# Shaping a nanobody against a MarR family regulator

A glutamate stands out on this target, a negative charge near the end of a helix, with hydrophobic side chains on one side and a polar loop on the other. The protein is a MarR family transcriptional regulator from Bacteroidales, possibly just one domain of it, and the binder is a 122-residue nanobody. All structures and binding effects here, however plausible, are computed predictions rather than measurements.

Target sequence: MKFLCALRDLQRAMVLYENSFLNAYGISLNEGMLLCCLSDKQLKATELAESIELTCSNCSKVIKLAEDKGYIARKIGKEDKRQMLFTLTESGKQKIVEIETNTIALPEVLQDYIKCYENKPNLN

Starting nanobody: QVQLQESGGGLVQAGGSLRLSCAASGTTVSSNPMGWYRQAPGKEREFVATIYRVGITDYADSVKGRFTISRDNAKNTVYLQMNSLKPEDTAVYYCAVIGRYLGGGPPPPAYWGQGTQVTVSS

Here is the predicted structure of the unmutated complex.
């Protein structure tokens, strides 16, 4: 019984954090993850879906939300491909800085996990 | 296991230039905001500059226009180019990794280097 209660506590804490994230930044956690993936690179839609572990359909919805808000833009791939790549706009870069400089409180039950996760040798 | 090693400090005349380097291990300089701080004798450590993950930079008012923070991801190194140095810039300069602040608000530095002395003579 304690095991299931612990799982429920984590699940509730994650829901609370996602709601706080949306309220604070005006974007969903998935949108935030999308912007994070584009912080140092340009990616096509399939690479974004893989990186944030969404189906192509769900990722397309997240892409549309971020694009409609002006945080990402499409551009034609420059190197070898006639591909559509996504990149951060200046507004998208500022949103990432906002997230990095004005954090929201993490529910206490999640803090130990996040501290351990950040200390893993291969998190770089 | 995060380690930051500063180098490039020294003695320089007012109006001169220095370039500080911060070699990182145990973390990637592009994965977190990186910063430079300085501490003059008898004073608290103060903010100098930050470079964010997306490449946007921010500076203390006292160094704007004179100092430039940059990074080289291939070398896993952060730099501070200091031009038009003044005696007031004399301090130990520290490289820092800006961590995730779990309690909300602006995150403080999580990891510090050992520091490198910069002395500006008049």
């Amino acid at each position: 019984m304690k095991f299931l209660c612990a799982l429920r506590d984590l699940q509730r804490a994650m829901v609370l954090y996602e709601n706080s994230f949306l309220n604070a930044y005006g974007i969903s956690l998935n949108e935030g993850m999308l912007l994070c993936c584009l912080s140092d690179k340009q990616l096509k839609a399939t690479e974004l879906a893989e990186s944030i572990e969404l189906t192509c359909s769900n990722c397309s919805k997240v892409i549309k939300l971020a694009e409609d808000k002006g945080y990402i833009a499409r551009k034609i791939g420059k190197e070898d491909k006639r591909q559509m790549l996504f990149t951060l706009t200046e507004s998208g870069k500022q949103k990432i800085v906002e997230i990095e400089t004005n954090t929201i409180a993490l529910p206490e039950v999640l803090q130990d996990y996040i501290k351990c996760y950040e200390n893993k040798p291969n998190l770089n | 296991q995060v380690q930051l090693q500063e180098s490039g400090g020294g003695l320089v005349q007012a109006g001169g230039s220095l370039r500080l380097s911060c070699a990182a291990s145990g973390t990637t300089v592009s994965s977190n905001p990186m910063g430079w701080y300085r501490q003059a004798p008898g004073k608290e450590r103060e903010f100098v500059a930050t470079i964010y993950r997306v490449g946007i930079t921010d500076y203390a008012d006292s160094v704007k226009g004179r100092f430039t923070i940059s990074r080289d991801n291939a070398k896993n190194t952060v730099y501070l180019q200091m031009n038009s140095l003044k005696p007031e810039d004399t301090a130990v300069y520290y490289c820092a990794v800006i961590g995730r602040y779990l309690g909300g608000g602006p995150p403080p530095p999580a990891y510090w280097g050992q520091g490198t002395q910069v002395t500006v003579s008049s």

Numbering runs sequentially along each chain, without an antibody scheme. The glutamate is target E100, initially in a salt bridge with binder R53. The rest of CDR2 lies along the same helix: binder Y52 rests against target V97 and T101, V54 against S39, K93 and I96, and I56 against K93, Q94 and V97. CDR3 follows the target's loop from T103 to L106 and reaches the next helix.

Each design is compared with the working design, the best so far, which is initially the starting nanobody. Mutations always refer to the binder.

## Y52N + G103L

Y52N in CDR2 with G103L in CDR3 ranks lower. The tyrosine covers target V97 and T101, and the glycine only grazes target A105, but the variant cannot be placed reliably. Losing the ring or crowding CDR3 could be responsible.

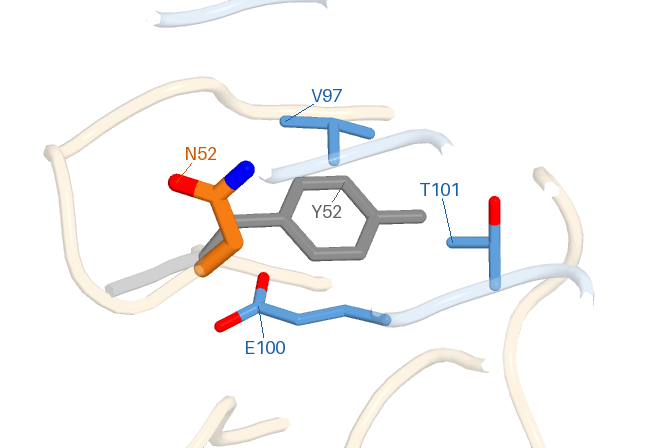
Y52N overlaid on the earlier pose near target V97, E100 and T101, with the old side chain gray, the new one orange and target residues blue. Only one of the repeated predictions is pictured each time, with dashes for its possible hydrogen bonds; the discussion ignores those that don't recur across predictions.

## Y52R + V54P

This CDR2 pair also ranks lower, and again the binding geometry is uncertain. Arginine would bring charge to the tyrosine's place beside target V97, while proline would constrain the backbone where valine meets target S39, K93 and I96. Either might disturb the fit.

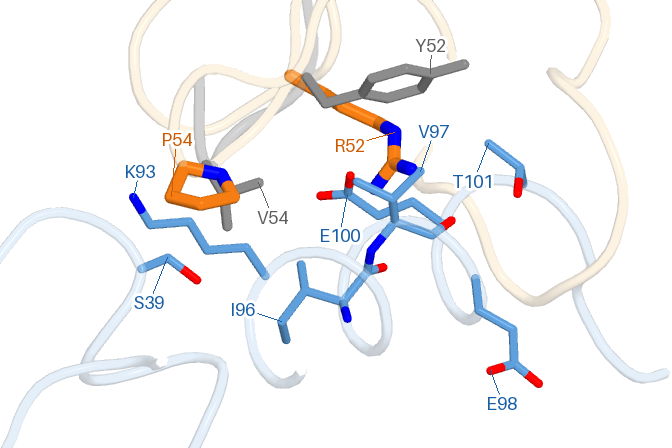
Y52R and V54P overlaid on the earlier pose, with target S39, K93, I96, V97 and T101.

## G26R + Y101N

Together, G26R in CDR1 and Y101N in CDR3 rank higher and become the working design. Position 26 has no lasting contact before or after, and binder position 101 keeps its backbone hydrogen bond to target T103. Binder P107 stops touching target E100. These contacts do not explain the gain, and neither mutation can be credited alone.

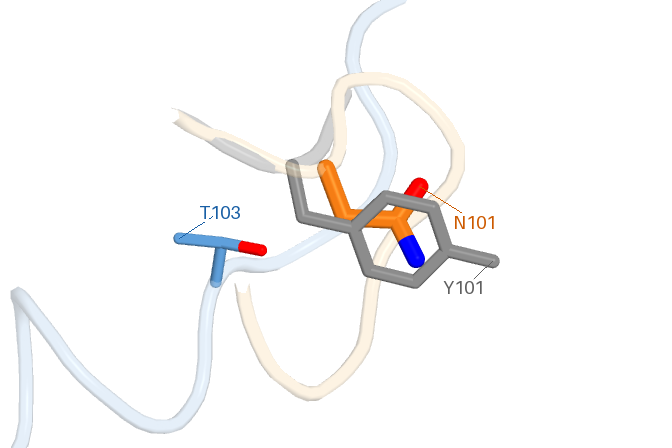
Y101N beside target T103.

## R26Y

R26Y leaves the rank about the same and is not kept. Neither side chain engages the target consistently, which suggests that the positive charge matters little here.

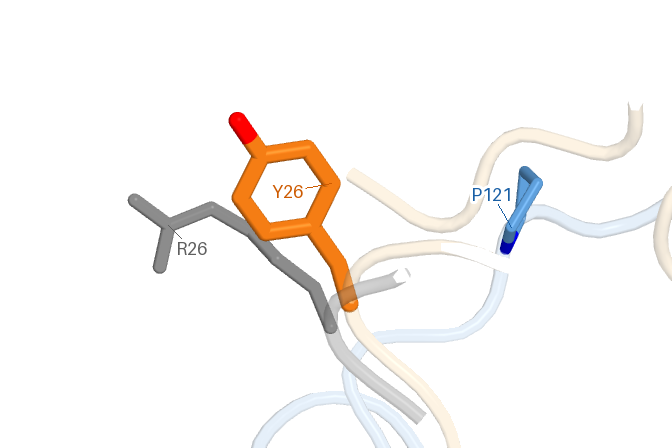
R26Y near target P121.

## P107N

With P107N in CDR3, the design ranks far higher, and it becomes the working design. Proline simply leans on target T101. Asparagine packs against target T101 and N102, pairs backbone to backbone with T101, and hydrogen-bonds to the backbone of E100 and N102 and to T103. Binder G105 gives up one of its bonds to T103.

Where a helix ends, backbone carbonyls are left without their usual partners. Proline has no NH to offer them, whereas asparagine has donors in both backbone and side chain. That match probably explains the gain.

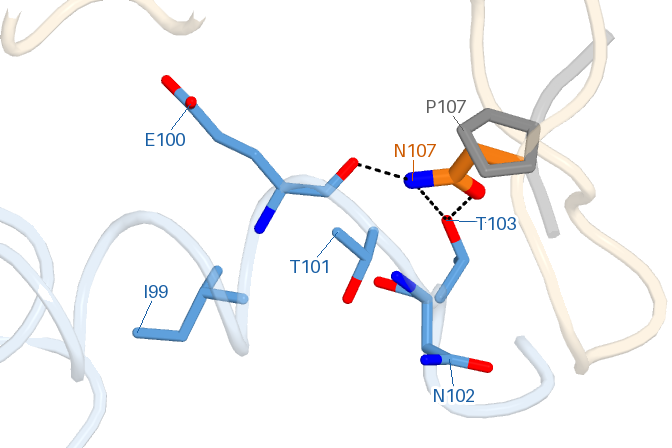
P107N against target E100, T101, N102 and T103.

## T27Y

T27Y in CDR1 ranks about level with the working design and is set aside. Like the threonine, the larger tyrosine finds no steady partner on the target.

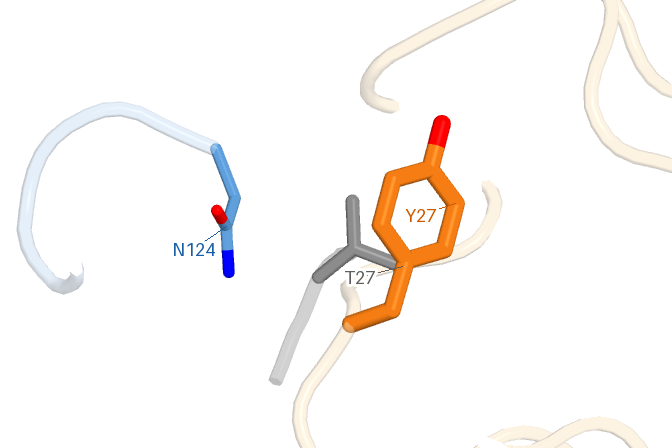
T27Y near target N124.

## Y52I

The rank is lower with Y52I. The tyrosine packs on target V97, while isoleucine touches I96, V97 and E100. Its neighbors rearrange: binder I56 gains target I96 and binder D58 gains V97, but binder V54 loses K93 and I96, and binder P33 loses E100. Hydrophobicity alone seems insufficient, and the flat ring may help seat the surrounding residues.

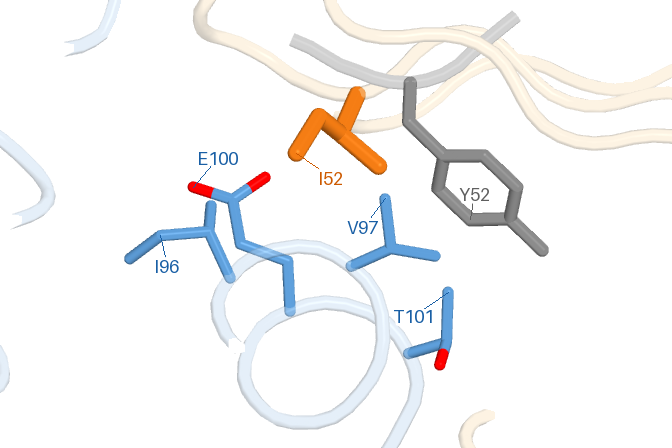
Y52I with target I96, V97, E100 and T101.

## N107T

N107T ranks far lower. Threonine keeps the contacts with target T101 and the bond to the E100 backbone, but loses asparagine's hold on N102 and T103. Binder G105 regains a bond to T103, evidently without compensating. A short, branched hydroxyl side chain probably cannot span the partners that the amide reaches.

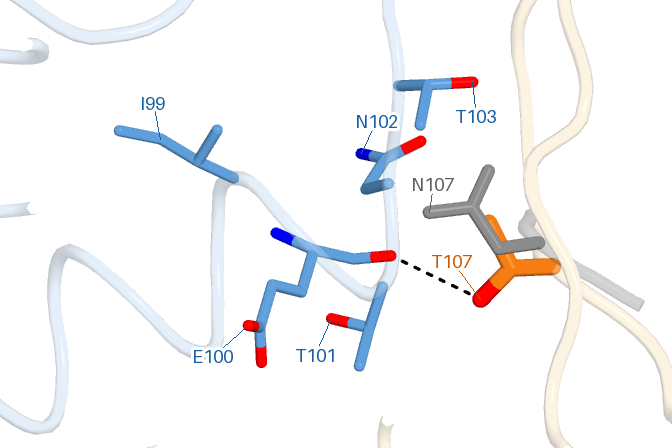
N107T against target E100, T101, N102 and T103.

## T27Y + T28R + R53S

Combining T27Y and T28R in CDR1 with R53S in CDR2 gives a design that ranks higher, and all three are carried forward. Neither threonine has a steady contact, whereas Y27 brushes target N122 and L123, and R28 packs on L123. Serine gives up arginine's packing on target S39 and E100, keeps the backbone bond to E100, and adds a side-chain bond to it. Binder Y111 also gains a hydrogen bond to target N119.

A hydroxyl can evidently partner the glutamate. Since T27Y alone made little difference, the other mutations probably contribute, but their shares are unknown.

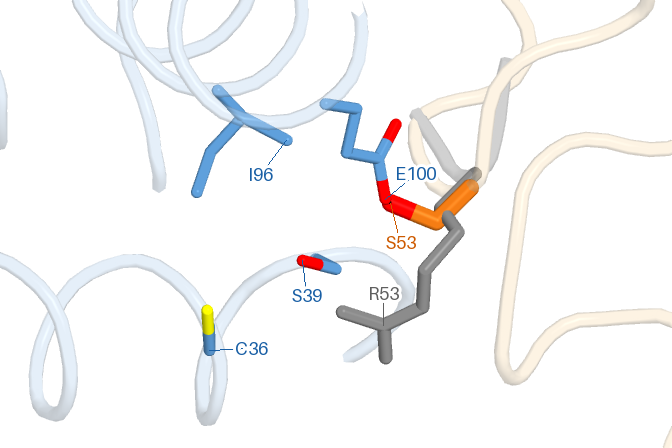
R53S with target S39, I96 and E100.

## R28Y + N107Q

This pair ranks far lower. Y28 extends arginine's contact with target L123 to N122 and N124 and bonds to the L123 backbone. Q107, however, keeps none of asparagine's contacts. Binder R100 also loses hydrogen bonds to target T103 and the backbone of I99 and N102, while binder Y52 picks up T101. Glutamine's extra methylene may misplace the amide, although the mutations are not tested separately.

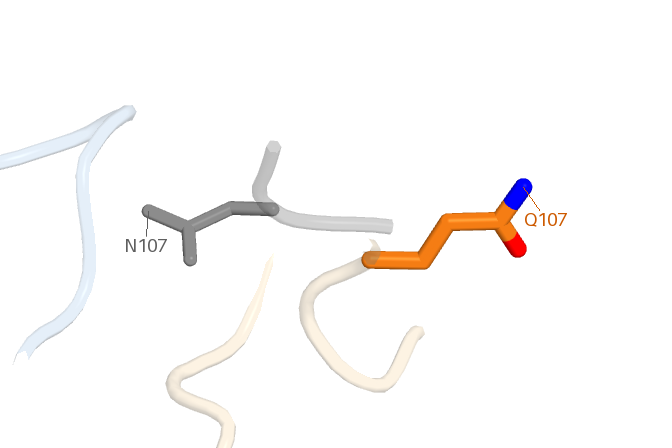
N107Q, with the old binder overlaid on the new pose and no target residue close enough to draw.

## R26K + G105T + Y111H

Far lower is where these three mutations rank. In CDR1, R26 skims target P121 to L123, whereas lysine packs on N119 and K120 and bonds to the N119 backbone. In CDR3, T105 loses glycine's backbone pairing with target T103, and H111 retains only a faint contact in place of tyrosine's bond to N119.

Binder R100 again loses its bonds to the target loop region, despite new contacts from binder Y52 and N101. Threonine may resist a backbone shape that glycine allows, but it is only one suspect.

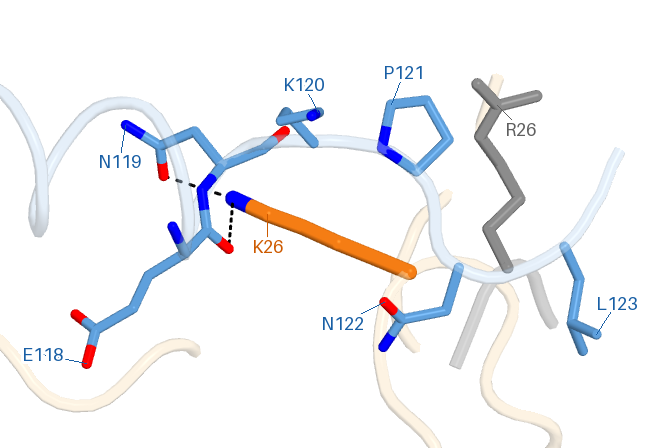
R26K with target N119, K120 and P121 to L123.

## Y52N + S53A

Y52N with S53A ranks far lower, and no dependable pose emerges. The mutations remove the ring that covers target V97 and the hydroxyl that bonds to target E100. Either loss could unsettle CDR2.

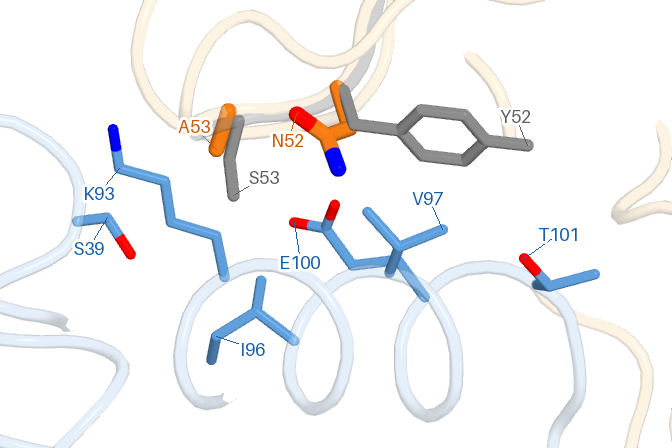
Y52N and S53A overlaid on the earlier pose near target V97, E100 and T101.

## R28K

The rank hardly moves with R28K, so arginine stays. Lysine trades packing on target L123 for glancing contacts with D40 and N124. The L123 contact thus appears dispensable.

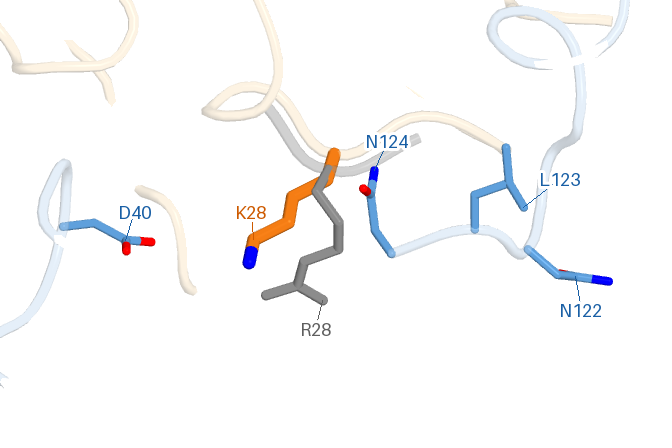
R28K near target D40, L123 and N124.

## R28K + Y111D

This combination also ranks about the same and is not adopted. Lysine packs on target N124 instead of L123, and aspartate loses tyrosine's bond to target N119. Meanwhile, binder S30 packs and bonds with target D40, and binder N107 gains a bond to the T103 backbone. The N119 bond may be minor, or these gains may offset its loss.

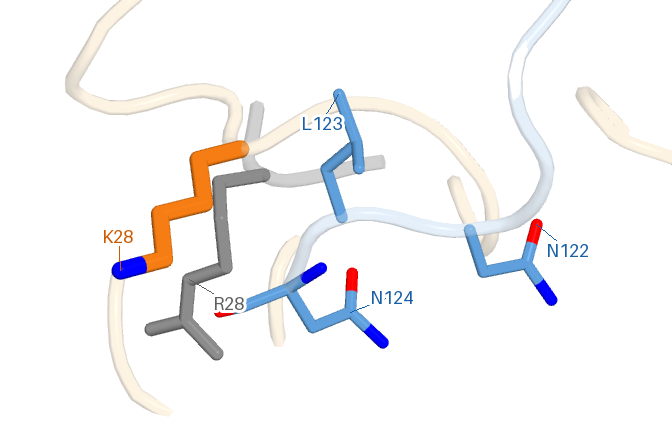
R28K near target N122, L123 and N124.

## Y27T + N107P

Restoring these two starting residues ranks lower. T27 loses the light touch on target N122 and L123, and P107 keeps only the packing on target T101. Binder Y52 gains T101, but binder R100 loses its bonds to I99, N102 and T103. Given the earlier single mutations, proline is the likelier cause. The contacts do not explain why this drop is milder than with N107T.

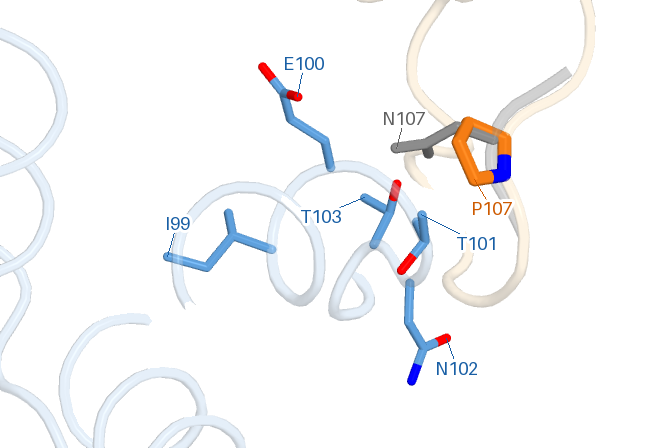
N107P against target E100, T101, N102 and T103.

## L102H + G105K

These CDR3 mutations rank far lower. H102 preserves leucine's backbone pairing with target L106 and its packing on I114, but exchanges Q111 and K115 for packing on L106 and E118 and a bond to E118. K105 loses glycine's pairing with target T103.

Binder R100 loses its bonds to target N102 and T103, and binder N107 its backbone pairing with T101. New contacts from binder R26, R28 and Y52 do not make up for this. As with G105T, the pattern suggests a displaced CDR3, though neither glycine replacement is tested alone.

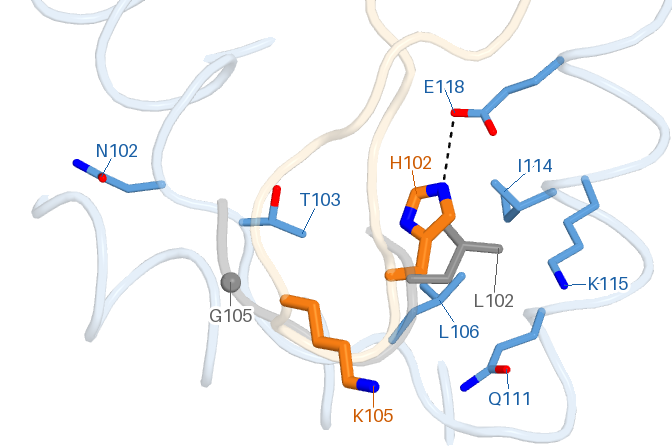
L102H and G105K with target T103, L106, Q111, I114, K115 and E118.

## The final design

The best design carries G26R + T27Y + T28R + R53S + Y101N + P107N. It ranks far higher than the start, and its interface is predicted with confidence.

Final nanobody: QVQLQESGGGLVQAGGSLRLSCAASRYRVSSNPMGWYRQAPGKEREFVATIYSVGITDYADSVKGRFTISRDNAKNTVYLQMNSLKPEDTAVYYCAVIGRNLGGGPNPPAYWGQGTQVTVSS

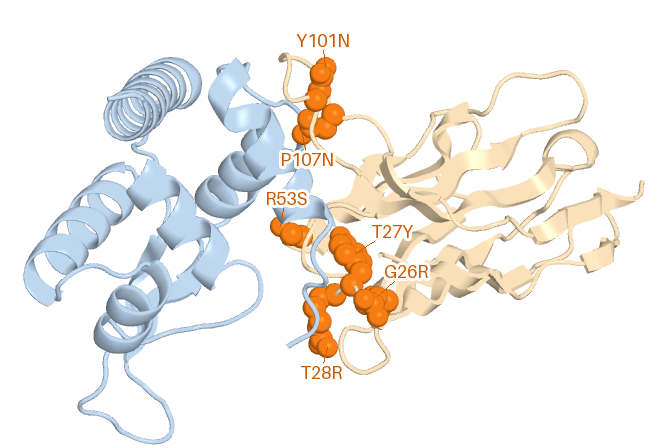
The final complex, with the target pale blue, the binder pale orange and side chains that differ from the start as orange spheres.

## What this target wants

Above all, the predictions favor hydrogen-bond partners for the target's helix end and loop, from E100 to T103. Asparagine at binder position 107 fits best among the residues tried, supported by binder R100. Designs with threonine, glutamine or proline at 107 rank lower.

Along the helix, the predictions favor tyrosine at binder position 52 over target V97, flanked by hydrophobic V54 and I56. Every design replacing that tyrosine ranks lower. Serine at binder position 53 suits target E100, so a positive charge appears unnecessary there.

In CDR3, the favored designs retain binder G105 for backbone pairing with target T103, and binder L102 against target Q111, I114 and K115, although this evidence comes from combined mutations. Binder positions 26 to 28 and 111 appear more tolerant. The predictions argue against gaining contacts at those edges at the cost of the central hydrogen bonds.